# Designing a minibinder for bacterial DNA protection during starvation protein 2

Target sequence: MDIGINEQDRQEIAHGLSRLLADSYTLYLKTHNFHWNVTGPMFNTLHLMFETQYNELALAVDAVAERIRALGHYAPGSYADYAKLTAIPEAAGTPPKAEDMIRQLVDGHETVCRTARSVFAVVERASDEPSADLLTQRLQVHEKTAWMLRSLLEK

Starting binder sequence: MSEEERRYLEAVEEAARLARKFASMLREMLESGEASESEIELVEYYLALSISAYEEASRRLAAARRRRRRRARR

Computed backbone of the complex, before any changes:
């Protein structure tokens, strides 16, 4: 492969994007779980919000995986791989109450932001503009989603 | 229709449904005058996010359709 990014940089970027992919899938699973299990007076609003979020994440994981592939690496594609790579804790067991669901999703979106930021150094060094654009797009969505979710906790 | 095409078509349909629901919620909030500004902003954000997902799913569906047509020609 000769696309103007050396093999070492492609491997480092692909690994960083693989951590982003694992975080995104973990956040997808948590958001999907909370969509199924949310109860309480905000049910209608949260049910739709969570559905919108995990549907957006489902498209985002395709974009991230395709970028890893374009760099010449296989995307991780198993739950076991994701569990090793993600910085987001799973929501195992009994579902939390709606307020804690929101808190966990805020924490998850913020974690994805930190993971995305951790990849910029090698992306910039390699002049990997397509990956930089992807990371910027993900940051914008996750930061705004976290902000909107935080507003629900302030009322 | 390929499995990829079916997946993205379903994503288009779901995003459109969600956008319709958030638009209806926004109408109700604005007509009633009872919603706070932060509640309105929240619904506006999720309406915009649904529209963005619709646009992305539509692009991916078009790309999947082009891939299937290329395979069918050869």
């Amino acid at each position: 492969m000769d696309i103007g990014i050396n093999e070492q940089d492609r491997q480092e970027i692909a690994h960083g994007l693989s951590r982003l992919l694992a975080d995104s899938y973990t956040l997808y699973l948590k958001t999907h779980n909370f969509h199924w299990n949310v109860t309480g007076p905000m049910f209608n609003t949260l049910h739709l919000m969570f559905e919108t979020q995990y549907n957006e994440l489902a498209l985002a994981v395709d974009a991230v995986a395709e970028r890893i592939r374009a760099l010449g690496h296989y995307a991780p594609g198993s739950y076991a791989d994701y569990a090793k790579l993600t910085a987001i804790p799973e929501a195992a067991g009994t579902p939390p109450k709606a307020e804690d669901m929101i808190r966990q999703l805020v924490d998850g979106h913020e974690t994805v932001c930190r993971t995305a930021r951790s990849v910029f150094a090698v992306v910039e060094r390699a002049s990997d503009e397509p990956s930089a654009d992807l990371l910027t797009q993900r940051l914008q969505v996750h930061e705004k989603t976290a902000w909107m979710l935080r507003s629900l906790l302030e009322k | 229709m390929s499995e990829e095409e079916r997946r993205y078509l379903e994503a288009v349909e779901e995003a459109a449904r969600l956008a319709r629901k958030f638009a209806s919620m926004l109408r109700e909030m604005l007509e009633s005058g009872e919603a706070s500004e932060s509640e309105i902003e929240l619904v506006e954000y999720y309406l915009a996010l649904s529209i963005s997902a619709y646009e992305e799913a539509s692009r991916r569906l078009a790309a999947a359709r082009r891939r299937r047509r290329r395979r069918a020609r050869r």

All structures and binding effects described here are computed, and none has been measured.

## Valine in place of Glu41

With valine in place of the binder's Glu41, the design is predicted to bind far worse than the starting sequence, which stays the reference. Glu41 only grazes the target's Met148, yet the variant has no reliable docking position. So faint a contact does not explain the result.

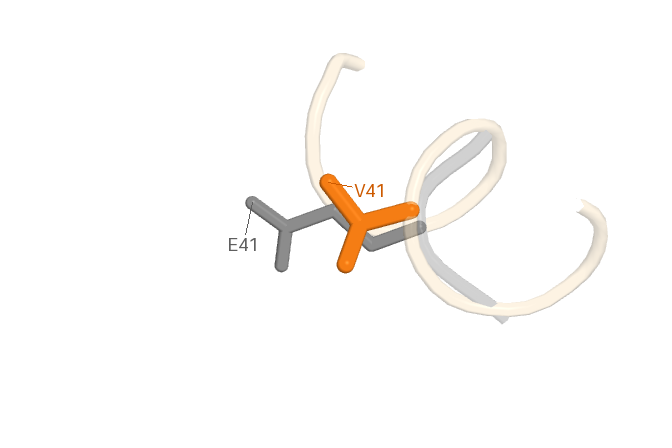
Valine replacing Glu41 on the reference pose, with the old side chain gray and the new one orange; target residues, blue elsewhere, are too distant to appear. These views use one predicted model apiece and draw its polar contacts as dashes; the description keeps to bonds found in a majority of the models.

## Phenylalanine in place of Tyr46, valine in place of Leu49

These binder replacements together give far worse predicted binding and no dependable pose. In the reference, Tyr46 rests against the target's Met49, Thr52 and Gln53 and hydrogen-bonds to Gln53, while Leu49 meets the target's Thr52 and Glu56. Phenylalanine lacks the hydroxyl and valine has less reach, so either could be responsible.

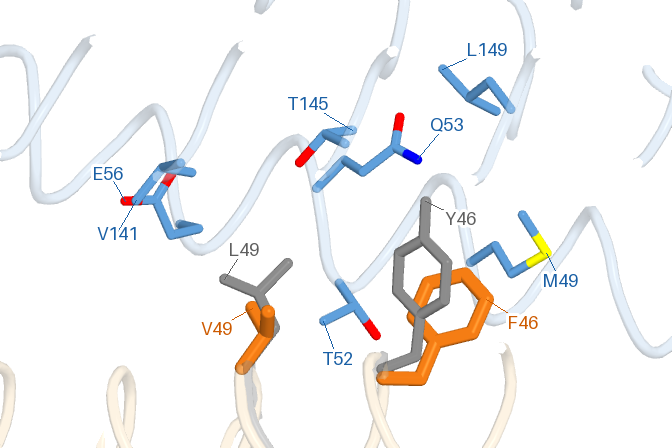
Phe46 and Val49 on the reference pose, near target Met49, Thr52, Gln53 and Glu56.

## Arginine in place of Tyr8, alanine in place of Leu42

Predicted binding is far worse here, with no settled pose. The binder's Tyr8 lies on the target's Leu59 and hydrogen-bonds to Asp62, and its Leu42 sits against a hydrophobic patch of target Met49, Met148 and Leu152. Arginine gives up the ring and alanine probably leaves a gap, but their effects cannot be separated.

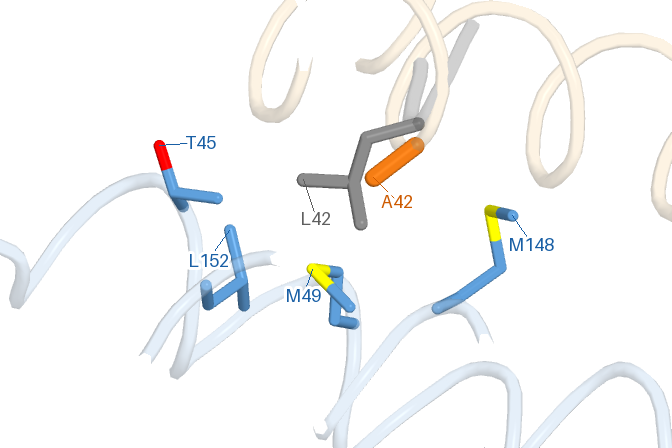
Alanine replacing Leu42, beside target Met49, Met148 and Leu152.

## Serine in place of Phe22, tryptophan in place of Glu56

This design is also predicted to bind far worse and cannot be placed with confidence. The binder's Phe22 covers the target's Leu48, Met49 and Thr52, a surface too broad for serine. Tryptophan adds bulk where the binder's Glu56 meets target Leu59, which may contribute too.

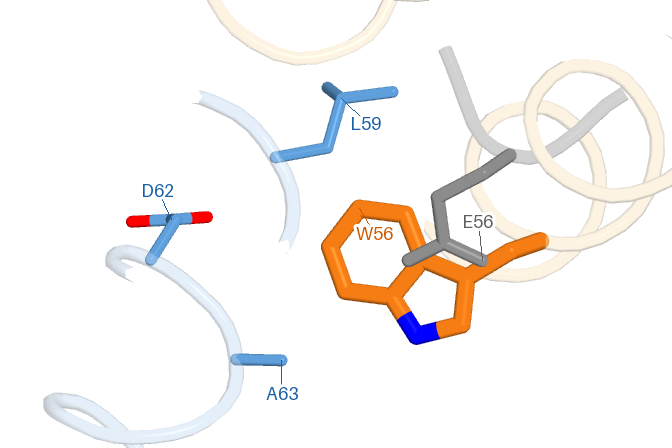
Tryptophan replacing binder Glu56, near target Leu59, Asp62 and Ala63.

## Tyrosine in place of Leu49, asparagine in place of Glu56

The pair is predicted to bind far worse, again without a trustworthy pose. Tyrosine may fit poorly where the binder's Leu49 meets target Thr52 and Glu56, and the shorter asparagine may not reach target Leu59.

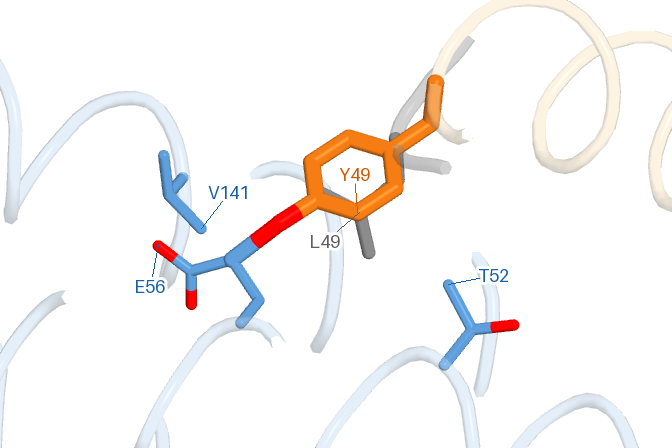
Tyrosine replacing Leu49, beside target Thr52, Glu56 and Val141.

## Arginine in place of Glu14, lysine in place of Leu18

Far worse binding is predicted, and no clear pose emerges. The binder's Glu14 sits near the target's like-charged Glu51, so arginine looks attractive on charge alone. Lysine, however, puts a charge where Leu18 lies against target Glu51 and Thr52, and that may outweigh any benefit.

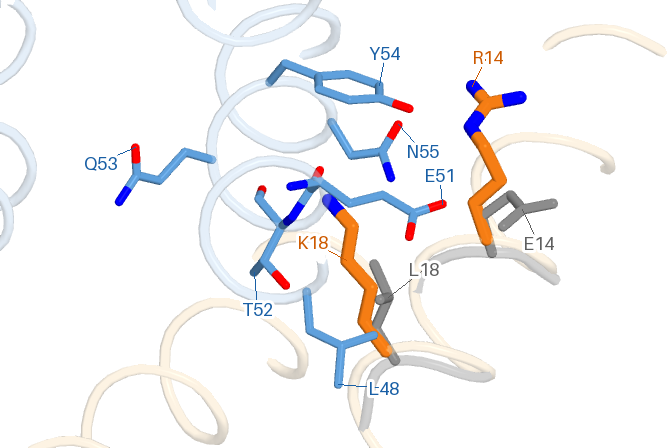
Arg14 and Lys18 on the reference pose, near target Leu48, Glu51, Thr52 and Asn55.

## Valine in place of Arg17, tyrosine in place of Glu56

The design is predicted to bind worse, and it docks differently. The binder's Arg17 forms a salt bridge with target Glu51, whereas Val17 makes no lasting contact. Binder position 56 leaves target Leu59 and, as tyrosine, just brushes Asn44. Either replacement could drive the shift.

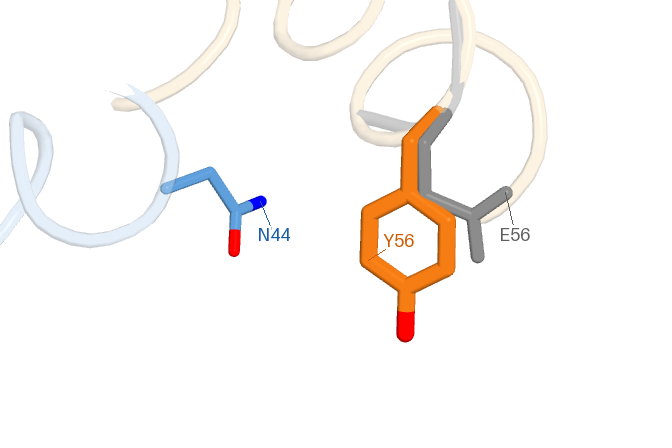
Tyrosine replacing binder Glu56 near target Asn44, with the old binder laid onto the new pose.

## Aspartate in place of Glu14, leucine in place of Tyr45

These replacements leave predicted binding far worse and the pose uncertain. The binder's Tyr45 lies along target Lys144, Thr145 and Met148 and hydrogen-bonds to Thr145. Leucine has neither the ring nor the hydroxyl, a plausible cause, although aspartate's effect near target Glu51 is unknown. The starting sequence remains the reference.

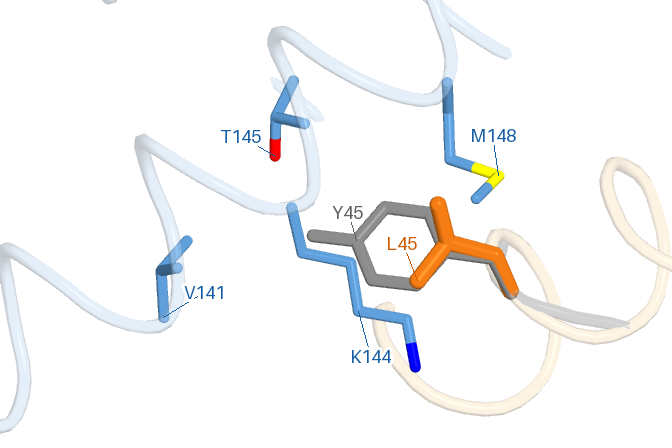
Leucine replacing Tyr45 on the reference pose, beside target Val141, Lys144, Thr145 and Met148.

## Methionine in place of Phe22, alanine in place of Ser50

This design is predicted to bind better and becomes the reference. The binder's Met22 keeps the contacts with target Leu48 and Met49 but gives up Thr52, which Ala50 grazes just as serine did.

Nearby, the binder's Leu18 trades target Thr52 for Asn55, Met25 reaches target Thr45, and Leu49 takes over from Tyr46 in packing against target Gln53. A flexible hydrophobic side chain may let the helices settle more comfortably, though this design cannot assign credit.

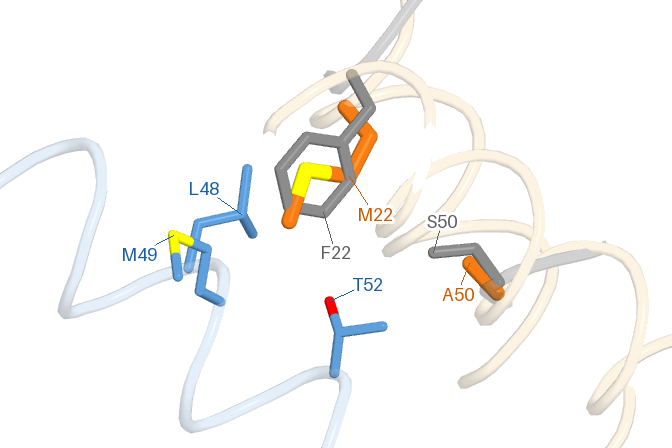
Met22 and Ala50 replacing phenylalanine and serine, near target Leu48, Met49 and Thr52.

## Threonine in place of Ala53

Predicted binding is better with threonine at binder position 53, so it is carried forward. Alanine lightly touches the target's Glu56 and Leu59, and threonine adds a light touch on Asn55, while the binder's Ala57 loses Leu59. A small, partly polar side chain may suit this mixed surface, but the contacts explain little.

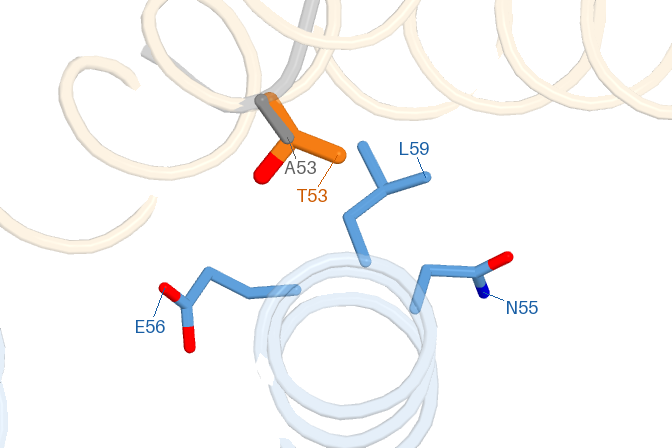
Threonine replacing Ala53, beside target Asn55, Glu56 and Leu59.

## Arginine in place of Lys21, histidine in place of Arg60

The combination is predicted to bind far worse. The binder's Arg21 keeps lysine's contact with target Leu48 and adds a salt bridge to Glu51. His60, shorter and mostly neutral, loses arginine's bridge to target Glu66.

Also gone are the binder's Arg7 bridge to target Asp62, the Tyr8 contact with Leu59 and the Tyr45 hydrogen bond to the Val141 backbone. This suggests that Arg60 helps anchor the acidic end of the site, though Arg21 may share the blame.

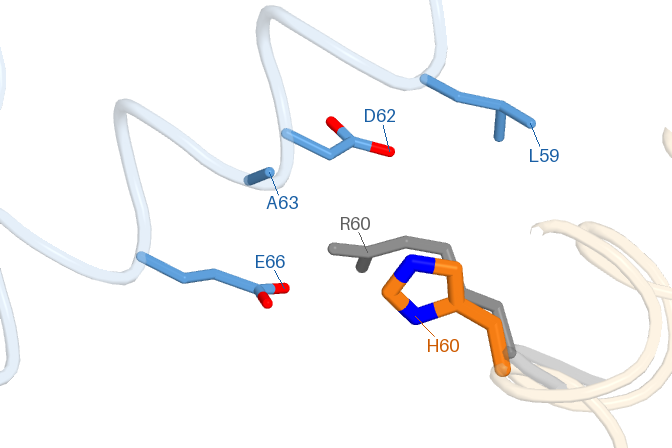
Histidine replacing Arg60, near target Leu59, Asp62, Ala63 and Glu66.

## Glutamate in place of Leu18

This single replacement makes predicted binding far worse. The binder's Leu18 rests on target Glu51 and Asn55. Glutamate lies against Leu48, Glu51 and Thr52 and hydrogen-bonds to Thr52 and Asn55, but it brings a negative charge up to Glu51. Repulsion and the cost of shedding water probably outweigh the new bonds.

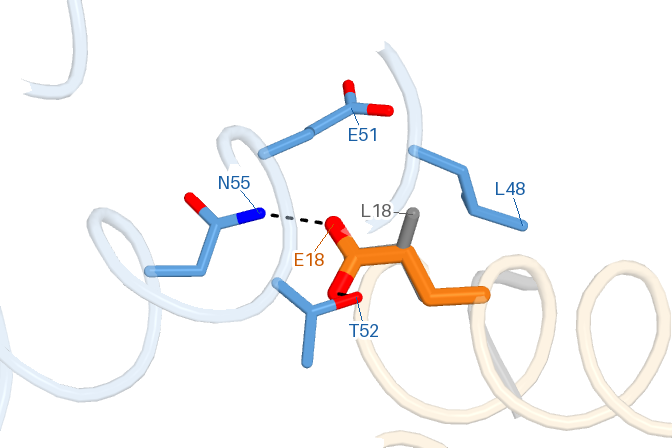
Glutamate replacing Leu18, among target Leu48, Glu51, Thr52 and Asn55.

## Methionine in place of Thr53

Methionine is predicted to bind worse, so threonine stays. It presses against target Asn55, Glu56 and Leu59, which threonine only skims. Meanwhile the binder's Arg60 leaves target Glu66 for Leu59, its Glu56 loses Leu59, and its Leu49 loses target Gln53. The longer side chain seems to gain contact at its neighbors' expense.

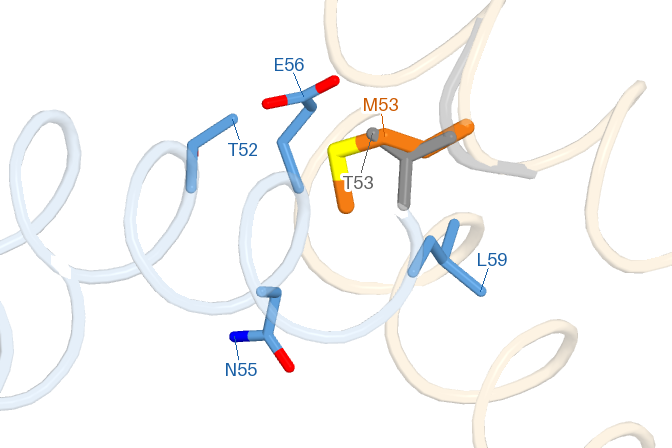
Methionine replacing Thr53, beside target Asn55, Glu56 and Leu59.

## Serine in place of Glu14, tryptophan in place of Met22

Better binding is predicted, and this design becomes the reference. The binder's Ser14 removes the negative charge near target Glu51 and lightly touches Asn55. Trp22 still covers target Leu48 and Met49 and adds a hydrogen bond to Thr52, which its ring NH can donate.

The binder's Tyr46 also gains target Met148, while Met25 loses Thr45 and Leu49 loses Gln53. Both replacements make chemical sense, and their shares are unknown.

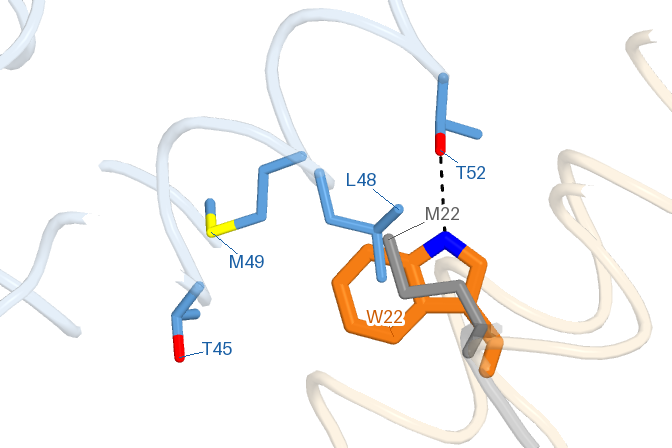
Tryptophan replacing Met22, near target Leu48, Met49 and Thr52.

## Asparagine in place of Ser14, aspartate in place of Glu41

Predicted binding is about the same, and the reference is kept. The binder's Asn14 brushes target Asn55 and Asp41 brushes Met148, as their predecessors do. Given the earlier valine result, position 41 may prefer an acidic or polar residue.

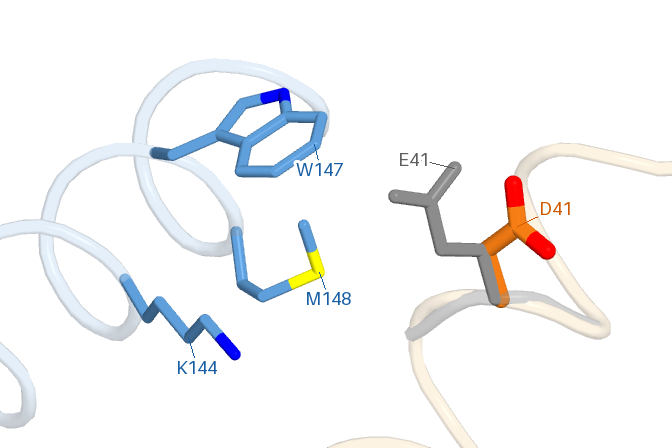
Aspartate replacing Glu41, near target Lys144, Trp147 and Met148.

## Glutamate in place of Tyr46, glutamine in place of Leu49

This pair is predicted to bind worse. The binder's Glu46 keeps only target Met49, losing Thr52, Met148 and both the packing and the hydrogen bond at Gln53. Gln49 merely skims target Thr52, Glu56 and Val141, and the binder's Leu18 loses Asn55. Polar side chains appear to fill this central region poorly.

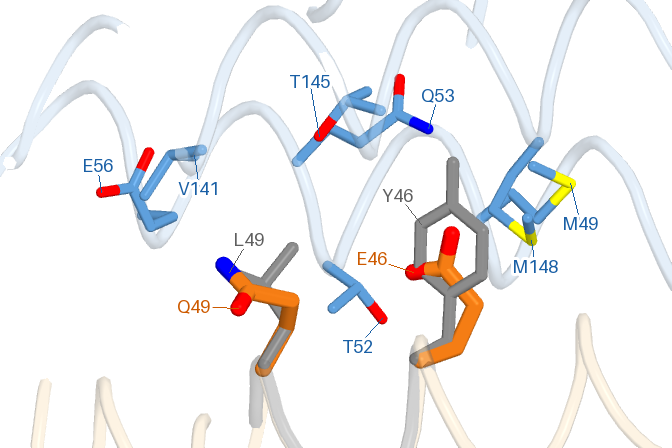
Glu46 and Gln49 replacing tyrosine and leucine, near target Met49, Thr52, Gln53, Glu56 and Met148.

## Serine in place of Ala50

Restoring serine at binder position 50 leaves predicted binding essentially unchanged, and alanine stays. Both barely reach target Thr52. This hints that the earlier gain came mainly from Met22, although the surrounding sequence has since changed.

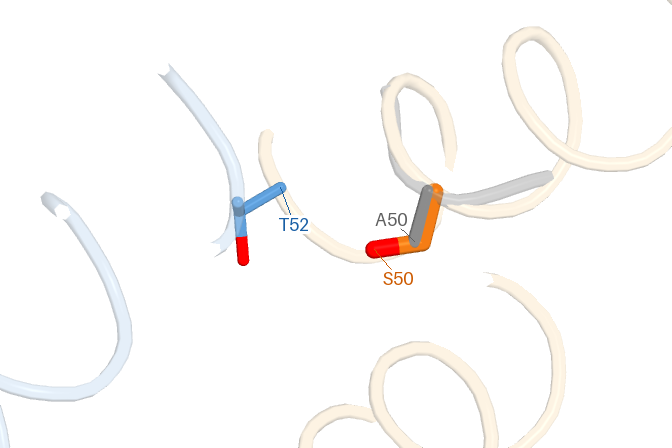
Serine replacing Ala50, beside target Thr52.

## Glutamate in place of Ser14, serine in place of Trp22

The design is predicted to bind far worse. The binder's Glu14 again sits near target Glu51, and Ser22 only grazes Leu48, losing Met49 and the hydrogen bond to Thr52. The binder's Met25 moves onto target Leu48 as Leu18 leaves it, and Arg7 and Tyr45 lose their hydrogen bonds to the backbone of target Ala58 and Val141. Repulsion and lost packing probably both matter.

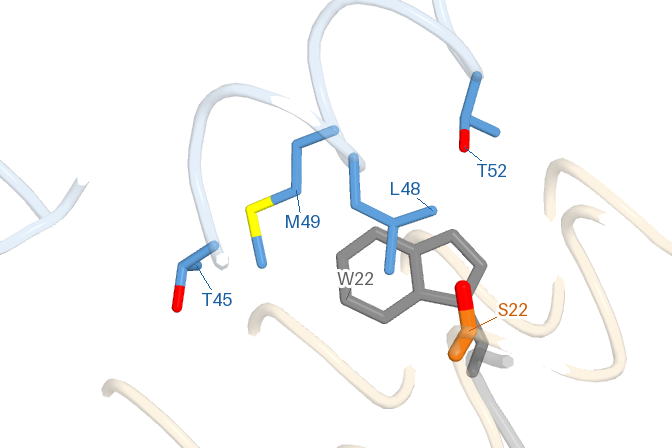
Serine replacing Trp22, near target Leu48, Met49 and Thr52.

## The best design and what this target wants

The best design has serine in place of Glu14, tryptophan in place of Phe22, alanine in place of Ser50 and threonine in place of Ala53. It is predicted to bind far better than the start, with a confidently modelled interface.

Final binder sequence: MSEEERRYLEAVESAARLARKWASMLREMLESGEASESEIELVEYYLALAISTYEEASRRLAAARRRRRRRARR

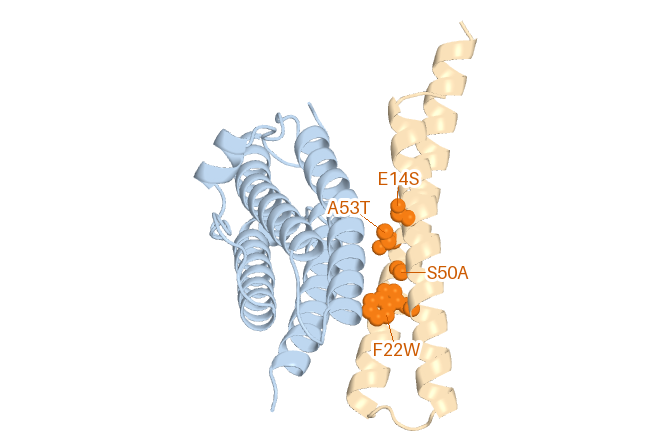
The final complex, with the target pale blue, the binder pale orange and the changed side chains as orange spheres.

The predictions favor a hydrophobic center, with the binder's Leu18, Trp22, Leu42 and Leu49 covering the surface around target Leu48, Met49, Thr52 and Met148. The binder's Tyr8, Tyr45 and Tyr46 combine packing with hydrogen bonds to target Asp62, Thr145 and Gln53, respectively. At the edges, its Arg7, Arg17 and Arg60 pair with target Asp62, Glu51 and Glu66. Most of these positions were changed only in pairs, so their individual importance is inferred.

Elsewhere on the binder, the predictions favor a small neutral polar residue at 14, an acidic one at 41, either alanine or serine at 50, and threonine over alanine or methionine at 53. They argue against negative charge facing target Glu51, especially at binder position 18, against valine at 41, and against shrinking the central side chains or making them polar.